User: The target is a conserved domain protein from Cyanophyceae.

Target sequence: MNPLPPPAYPYQFRALGLIKGSLKSIPQTYAQATLVAADGVEYPATPGRAELLRPFTYCIESGHTYWYYVQPQPRSGGTLGLSVIRILALPEEEQDPDLDEPFLPAPEDVEEGFNIRGIVEPHDGFIWVTVRRKPQGNKQFPPLQLRLEGFLPGAVAGEFWDLLAEREGHKLLLVDGSRLLTAVA

Starting binder: SEEASSKVFREIFEILAGILKELLKEFSPDVVEKLLKALLKEVGGESPYIRALLNAALQMVRVAKESQSQ

Co-folded model of the target and the binder:
Amino acid sequence: MNPLPPPAYPYQFRALGLIKGSLKSIPQTYAQATLVAADGVEYPATPGRAELLRPFTYCIESGHTYWYYVQPQPRSGGTLGLSVIRILALPEEEQDPDLDEPFLPAPEDVEEGFNIRGIVEPHDGFIWVTVRRKPQGNKQFPPLQLRLEGFLPGAVAGEFWDLLAEREGHKLLLVDGSRLLTAVA
Amino acid sequence: SEEASSKVFREIFEILAGILKELLKEFSPDVVEKLLKALLKEVGGESPYIRALLNAALQMVRVAKESQSQ
């Protein structure tokens, strides 16, 4: 099952996850939190856009469990960081007015998961995936380099793949993939 | 340790790949694919490592089908 919405274009780069958890404050910090997932694993989390600062703070203060759309951001020491880009089932007054969808109810019968679309470099037991990111206004971002644990038989370095992964601790475990392009330079 | 677990994961996959190659000598790729999908449906919910191994095996069958279709 793919718990995430489809990409906007067939060969669009993507690093997007859906995770359920609660936000816990970090002493003497602002706009940073610990996301405590359902299995108790803790991830450093930040709001991915300035517009999310207020909803992010609300979630810290409420202490409730929400569904989060996140971008995985590997950190030093093997820690998986999460950039929160959307929060589901917020009260209407706490929703970001710039979202494409004005009301986002909590999904039912969905599972956590990550969708990663990018250029692969297979190794024995893991895959590097390069995800190019869109500029935001005048800002450009370096490509995201993700390491997925697993196997991708038949994959050749430089191909563009649509991958599904699941978090296992701070690892992203590859659980499915589809080749989209064989000759991406 | 994570390194020891990763080594076991690779060794299990190599054993699975060997078994799969033997199955493809006896059965068509379509039959093997159906078997792997049924296994994934039956036991894929127990562990993400089981799902990863079975999906990698399915990918191997897809590669084998592409080679035969040429």
């Amino acid at each position: 099952m793919n718990p995430l919405p489809p990409p906007a274009y067939p060969y669009q780069f993507r690093a997007l996850g859906l995770i359920k958890g609660s936000l816990k404050s970090i002493p003497q910090t602002y706009a940073q939190a610990t996301l405590v997932a359902a299995d108790g694993v803790e991830y450093p989390a930040t709001p991915g856009r300035a517009e999310l600062l207020r909803p992010f703070t609300y979630c810290i203060e409420s202490g409730h469990t929400y569904w989060y759309y996140v971008q995985p951001q590997p950190r030093s020491g093997g820690t998986l960081g999460l950039s929160v880009i959307r929060i589901l089932a917020l009260p209407e007054e706490e929703q970001d007015p710039d979202l494409d969808e004005p009301f986002l109810p909590a999904p039912e019968d969905v599972e956590e998961g990550f969708n990663i679309r990018g250029i692969v470099e297979p190794h024995d037991g893991f895959i590097w995936v390069t995800v190019r990111r869109k500029p935001q206004g005048n800002k450009q971002f370096p490509p995201l380099q993700l390491r997925l644990e697993g196997f991708l038989p038949g994959a050749v370095a430089g191909e563009f793949w649509d991958l599904l992964a699941e978090r296992e601790g701070h690892k992203l475990l590859l659980v499915d993939g589809s080749r989209l392009l064989t000759a991406v330079a | 340790s994570e390194e020891a677990s990763s080594k076991v994961f690779r060794e299990i996959f190599e054993i699975l790949a060997g078994i799969l190659k033997e199955l493809l000598k006896e059965f068509s790729p379509d039959v093997v694919e159906k078997l792997l999908k049924a296994l994934l449906k039956e036991v894929g919910g127990e562990s993400p490592y089981i799902r990863a191994l079975l999906n990698a095996a399915l990918q191997m069958v897809r590669v084998a089908k592409e080679s035969q279709s040429q």

All structures and binding outcomes here are computed predictions, not measurements.

In the first round, is replacing the binder's F with Y at position 13 and P with V at 48 harmful or helpful?

Advisor: Helpful, the prediction says. Y13 keeps the aromatic contact with the target's F151. V48 touches target E166 and L173, as proline does, and adds E168, though a few contacts elsewhere fade. Either replacement could be responsible. This becomes the parent sequence.

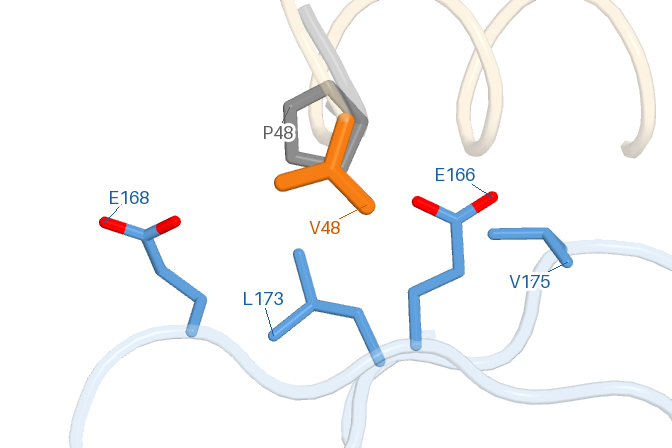
P to V at binder position 48 near target E166, E168 and L173, with the old side chain gray, the new orange and the target blue. In every panel, a dashed line is a polar contact in that particular model; the discussion ignores those that don't recur across predictions.

User: Are Y to F at position 49 and N to D at 55 favourable?

Advisor: No, they are predicted to be very unfavourable, and the binder sits differently. Y49 lies against target E168 and L173 and hydrogen-bonds to K171, while N55 bonds to the backbone of target V175. Neither new residue holds a contact. Phenylalanine lacks the hydroxyl, and aspartate may be repelled by target D176.

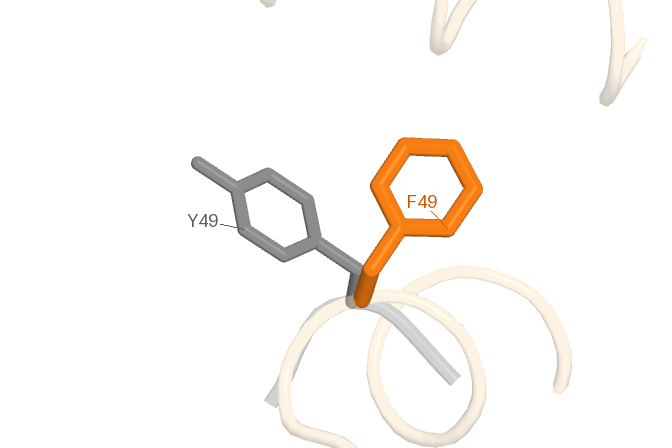
Y to F at position 49, with the old binder overlaid on the new pose.

User: Are R to K at position 51 and Q to L at 59 bad news?

Advisor: Neither good nor bad in the prediction, so the parent sequence stays. K51 preserves the salt bridge to target E166, suggesting that either positive side chain serves. L59 keeps the contact with target P153 and adds L152, without evident benefit.

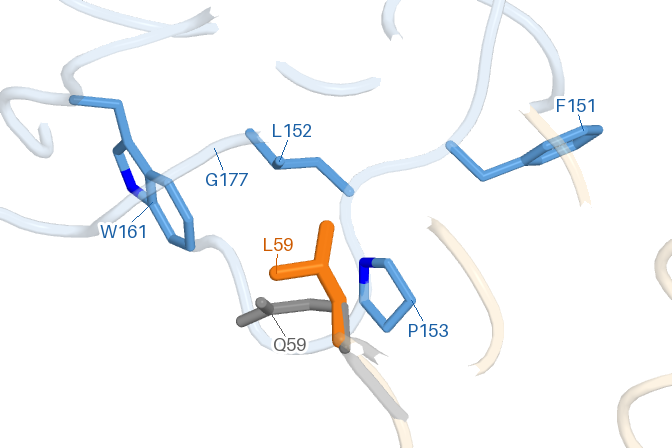
Q to L at position 59, near target L152, P153 and W161.

User: Should I expect a boost from R to Y at position 10, Y to N at 49 and A to W at 56?

Advisor: No, expect a steep decline, with no reliable placement of the binder. Tyrosine cannot reproduce R10's salt bridge to target D124, and asparagine lacks Y49's ring. Tryptophan may also crowd target F151 and P153, which A56 only grazes.

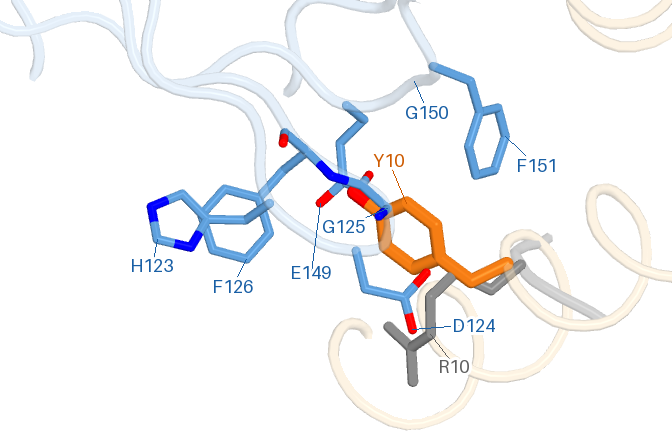
R to Y at position 10, overlaid on the parent pose near target D124 and F151.

User: Predict how E to Q at position 2 and Y to K at 49 affect complex formation.

Advisor: It is predicted to be disfavoured. Q2 removes a negative charge near target E149 and touches K171. K49 forms a salt bridge with target E168 and still meets L173, but loses the hydrogen bond to K171. A charge pair may be a poor substitute for tyrosine's ring and hydroxyl.

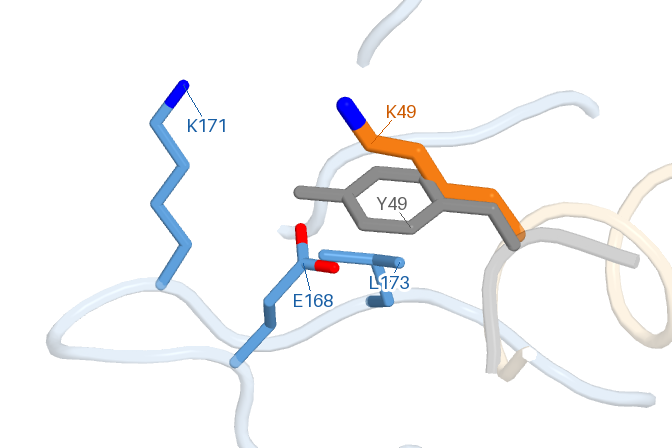
Y to K at position 49, beside target E168, K171 and L173.

User: Are Y to F at position 49 and L to F at 53 harmful or helpful?

Advisor: Very harmful, by prediction, leaving the binding position uncertain. The hydroxyl that can bond to target K171 is missing again, though the bulkier F53 could also interfere where leucine just brushes target F151.

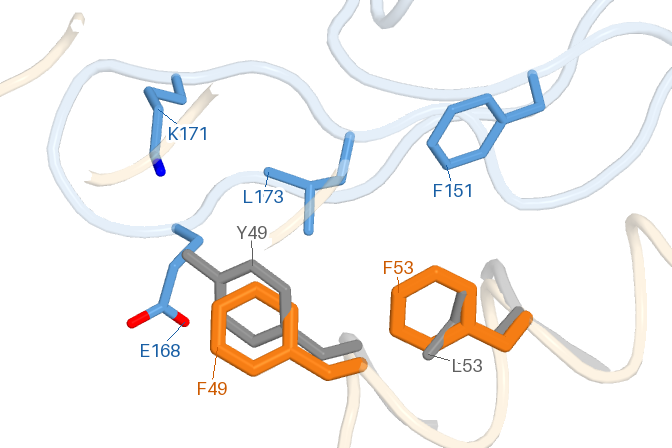
Y to F at position 49 and L to F at 53, overlaid on the parent pose near target F151, K171 and L173.

User: Are K to R at position 37, A to L at 57 and S to A at 69 favourable?

Advisor: Yes, the prediction is favourable, and this becomes the parent sequence. None of these positions holds a target contact before or after, so the cause is unclear. Elsewhere, binder A56 settles against target F151 and binder E66 pairs with target R179, perhaps through a subtle shift of the helices.

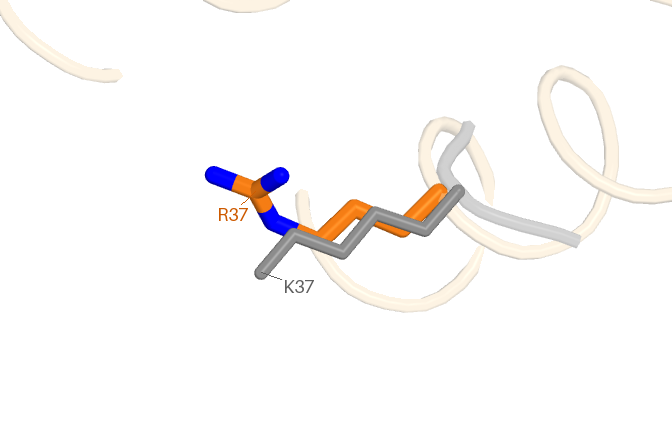
K to R at position 37, with no target residue nearby.

User: Are A to E at position 4 and N to G at 55 bad news?

Advisor: No, they are predicted to be good news, and both carry forward. Position 4 stays off the target, while G55 gives up asparagine's hydrogen bond and scarcely reaches target V175. That bond appears dispensable, but the contacts do not explain the gain.

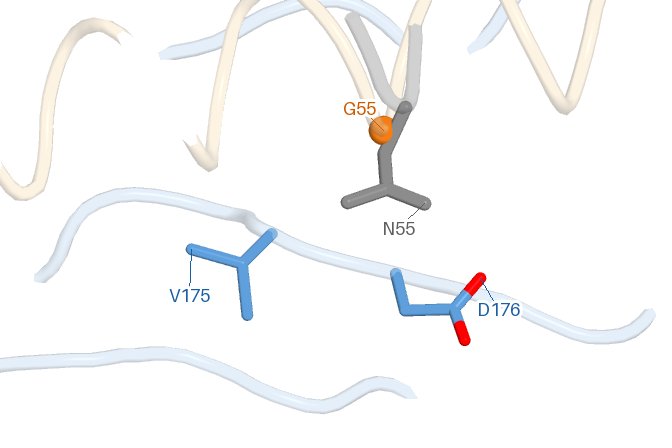
N to G at position 55, beside target V175 and D176.

User: Should I expect a boost from F to Y at position 9, R to L at 51 and A to E at 56?

Advisor: No, expect a sharp drop, with no dependable pose. Y9 adds a hydroxyl where phenylalanine rests on target E149 and F151, and L51 forfeits the salt bridge to target E166. E56 puts a charge where alanine meets the nonpolar F151. Any of these could hurt.

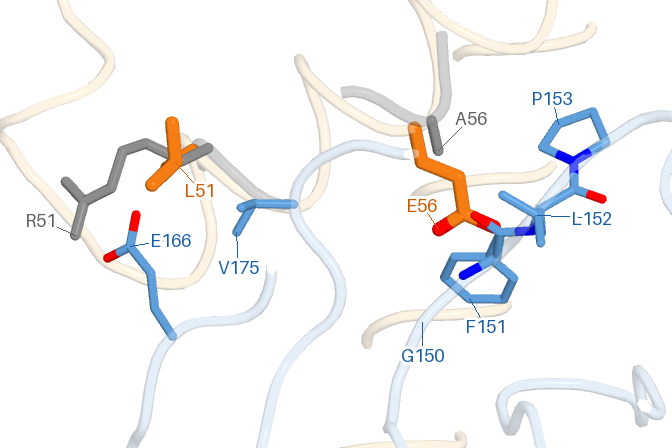
R to L at position 51 and A to E at 56, overlaid on the parent pose near target F151, P153 and E166.

User: Predict the effect of F to Q at position 9, M to R at 60 and R to T at 62.

Advisor: Complex formation is predicted to be strongly disfavoured, and the binder's placement is unresolved. Q9 removes a ring from target F151, and R60 brings charge to methionine's spot on target P153. Threonine lacks the charge and reach with which R62 engages target D176 and the G177 backbone.

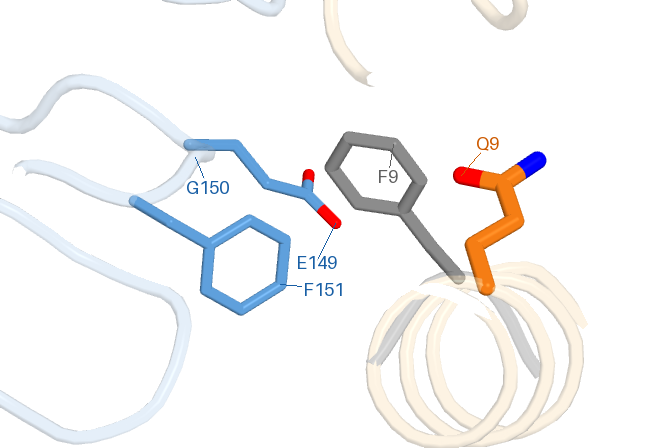
F to Q at position 9, overlaid on the parent pose near target E149, G150 and F151.

User: Are E to S at position 2 and M to Q at 60 harmful or helpful?

Advisor: Neither, the prediction suggests, so the parent sequence stands. S2 only skims target K171, where glutamate has no lasting contact. Q60 rests on target P153 as methionine does, so an uncharged side chain of similar length seems sufficient.

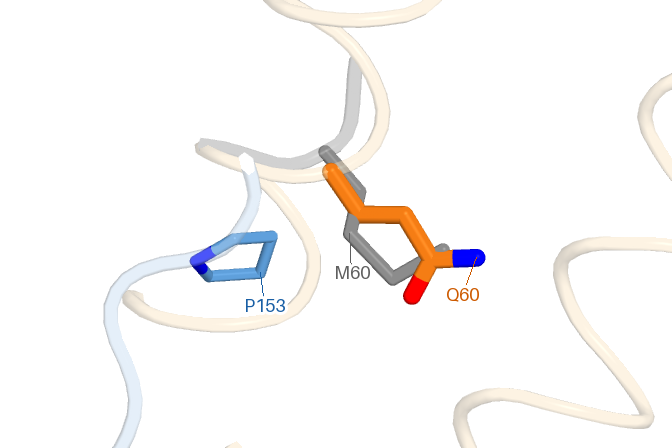
M to Q at position 60, beside target P153.

User: Are R to D at position 10, R to P at 51 and R to Q at 62 favourable?

Advisor: No, they are predicted to be highly unfavourable, with no trustworthy pose. The arginines pair with target D124, E166 and D176, respectively, and no replacement keeps the positive charge. D10 may also repel D124, and proline may distort the binder's third helix.

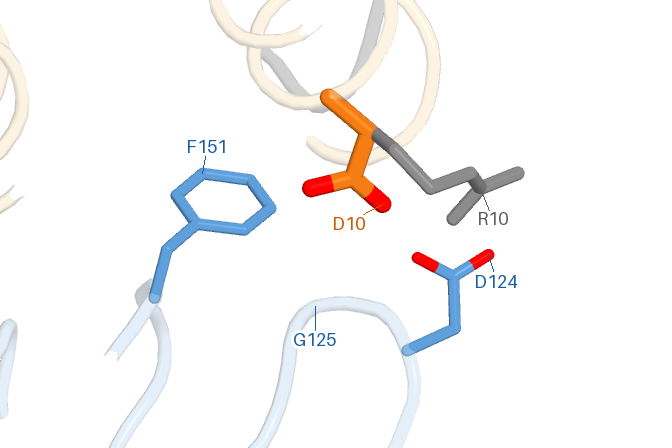
R to D at position 10, overlaid on the parent pose near target D124, G125 and F151.

User: Are S to A at position 6, R to L at 10 and V to A at 63 bad news?

Advisor: Yes, predicted binding worsens. A6 loses serine's hydrogen bond to target E149. L10 still touches target D124 and F151 but forms no salt bridge, and A63 drops a faint contact with target P153 and G154. The lost polar bonds are plausible causes, although binder Q59 also changes partners.

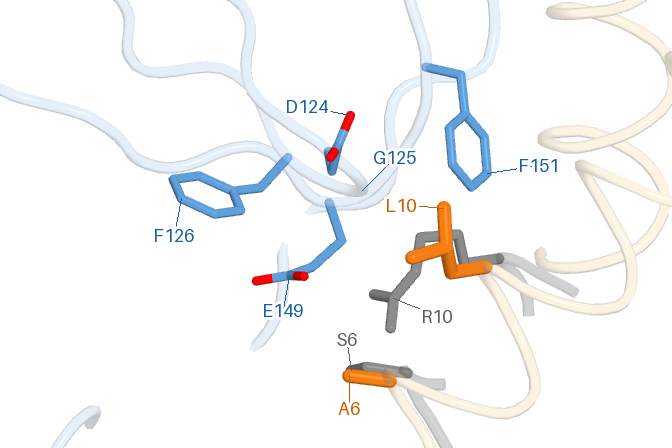
R to L at position 10 and S to A at 6, near target D124, E149 and F151.

User: Should I expect a boost from S to A at position 6, Y to L at 49 and E to N at 66?

Advisor: No, expect a large decline and an uncertain pose. The new side chains cannot supply the hydrogen bonds to target E149 and K171 or the salt bridge to target R179. Their separate costs are unknown.

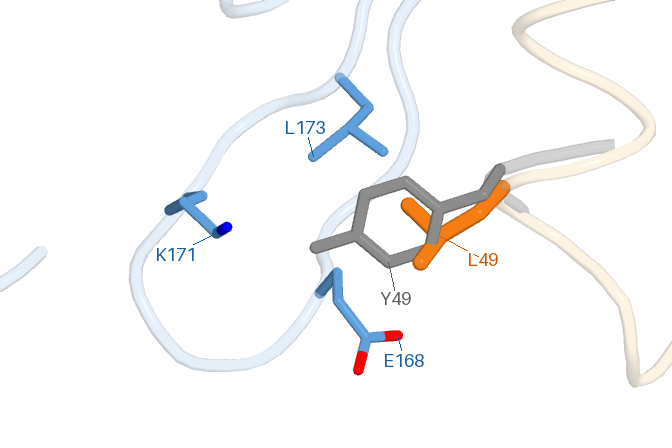
Y to L at position 49, overlaid on the parent pose near target E168, K171 and L173.

User: Predict the outcome of R to D at position 51 and R to K at 62.

Advisor: Complex formation is predicted to be heavily disfavoured, without a credible pose. D51 turns attraction to target E166 into likely repulsion, a plausible cause given that lysine is tolerated there. K62 stays positive but may not reach both target D176 and the G177 backbone.

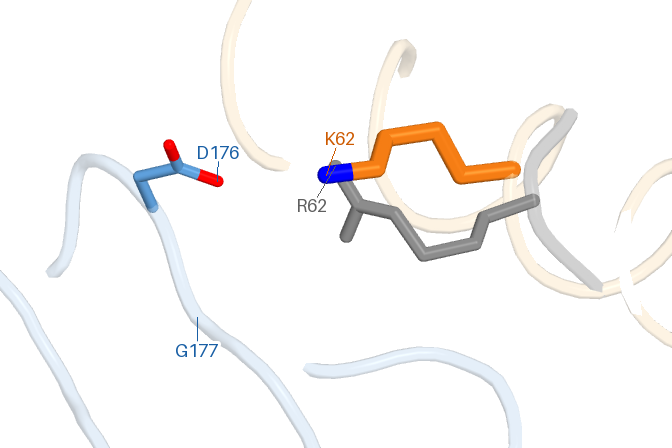
R to K at position 62, overlaid on the parent pose near target D176 and G177.

User: Which design is best overall, and what does this target want?

Advisor: The parent sequence from round eight, which is predicted to bind far better than the start: SEEESSKVFREIYEILAGILKELLKEFSPDVVEKLLRALLKEVGGESVYIRALLGALLQMVRVAKESQAQ

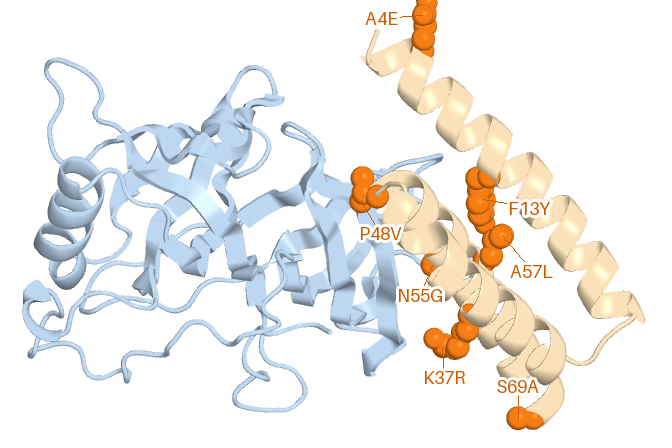
The final complex, with the target pale blue, the binder pale orange and changed side chains as orange spheres.

The predictions favour binder aromatics at 9 and 13 and a small A56 against target F151, with uncharged residues at 59 and 60 on target P153. V48 and Y49 cover target L173, and Y49 also bonds to K171. Around these, they favour positive residues at 10, 51 and 62 facing target D124, E166 and D176, plus S6 for target E149 and E66 for target R179.

They argue against replacing Y49, removing or reversing those positive charges, and adding bulk or charge at 56. Because every round combines replacements, these individual preferences remain inferences.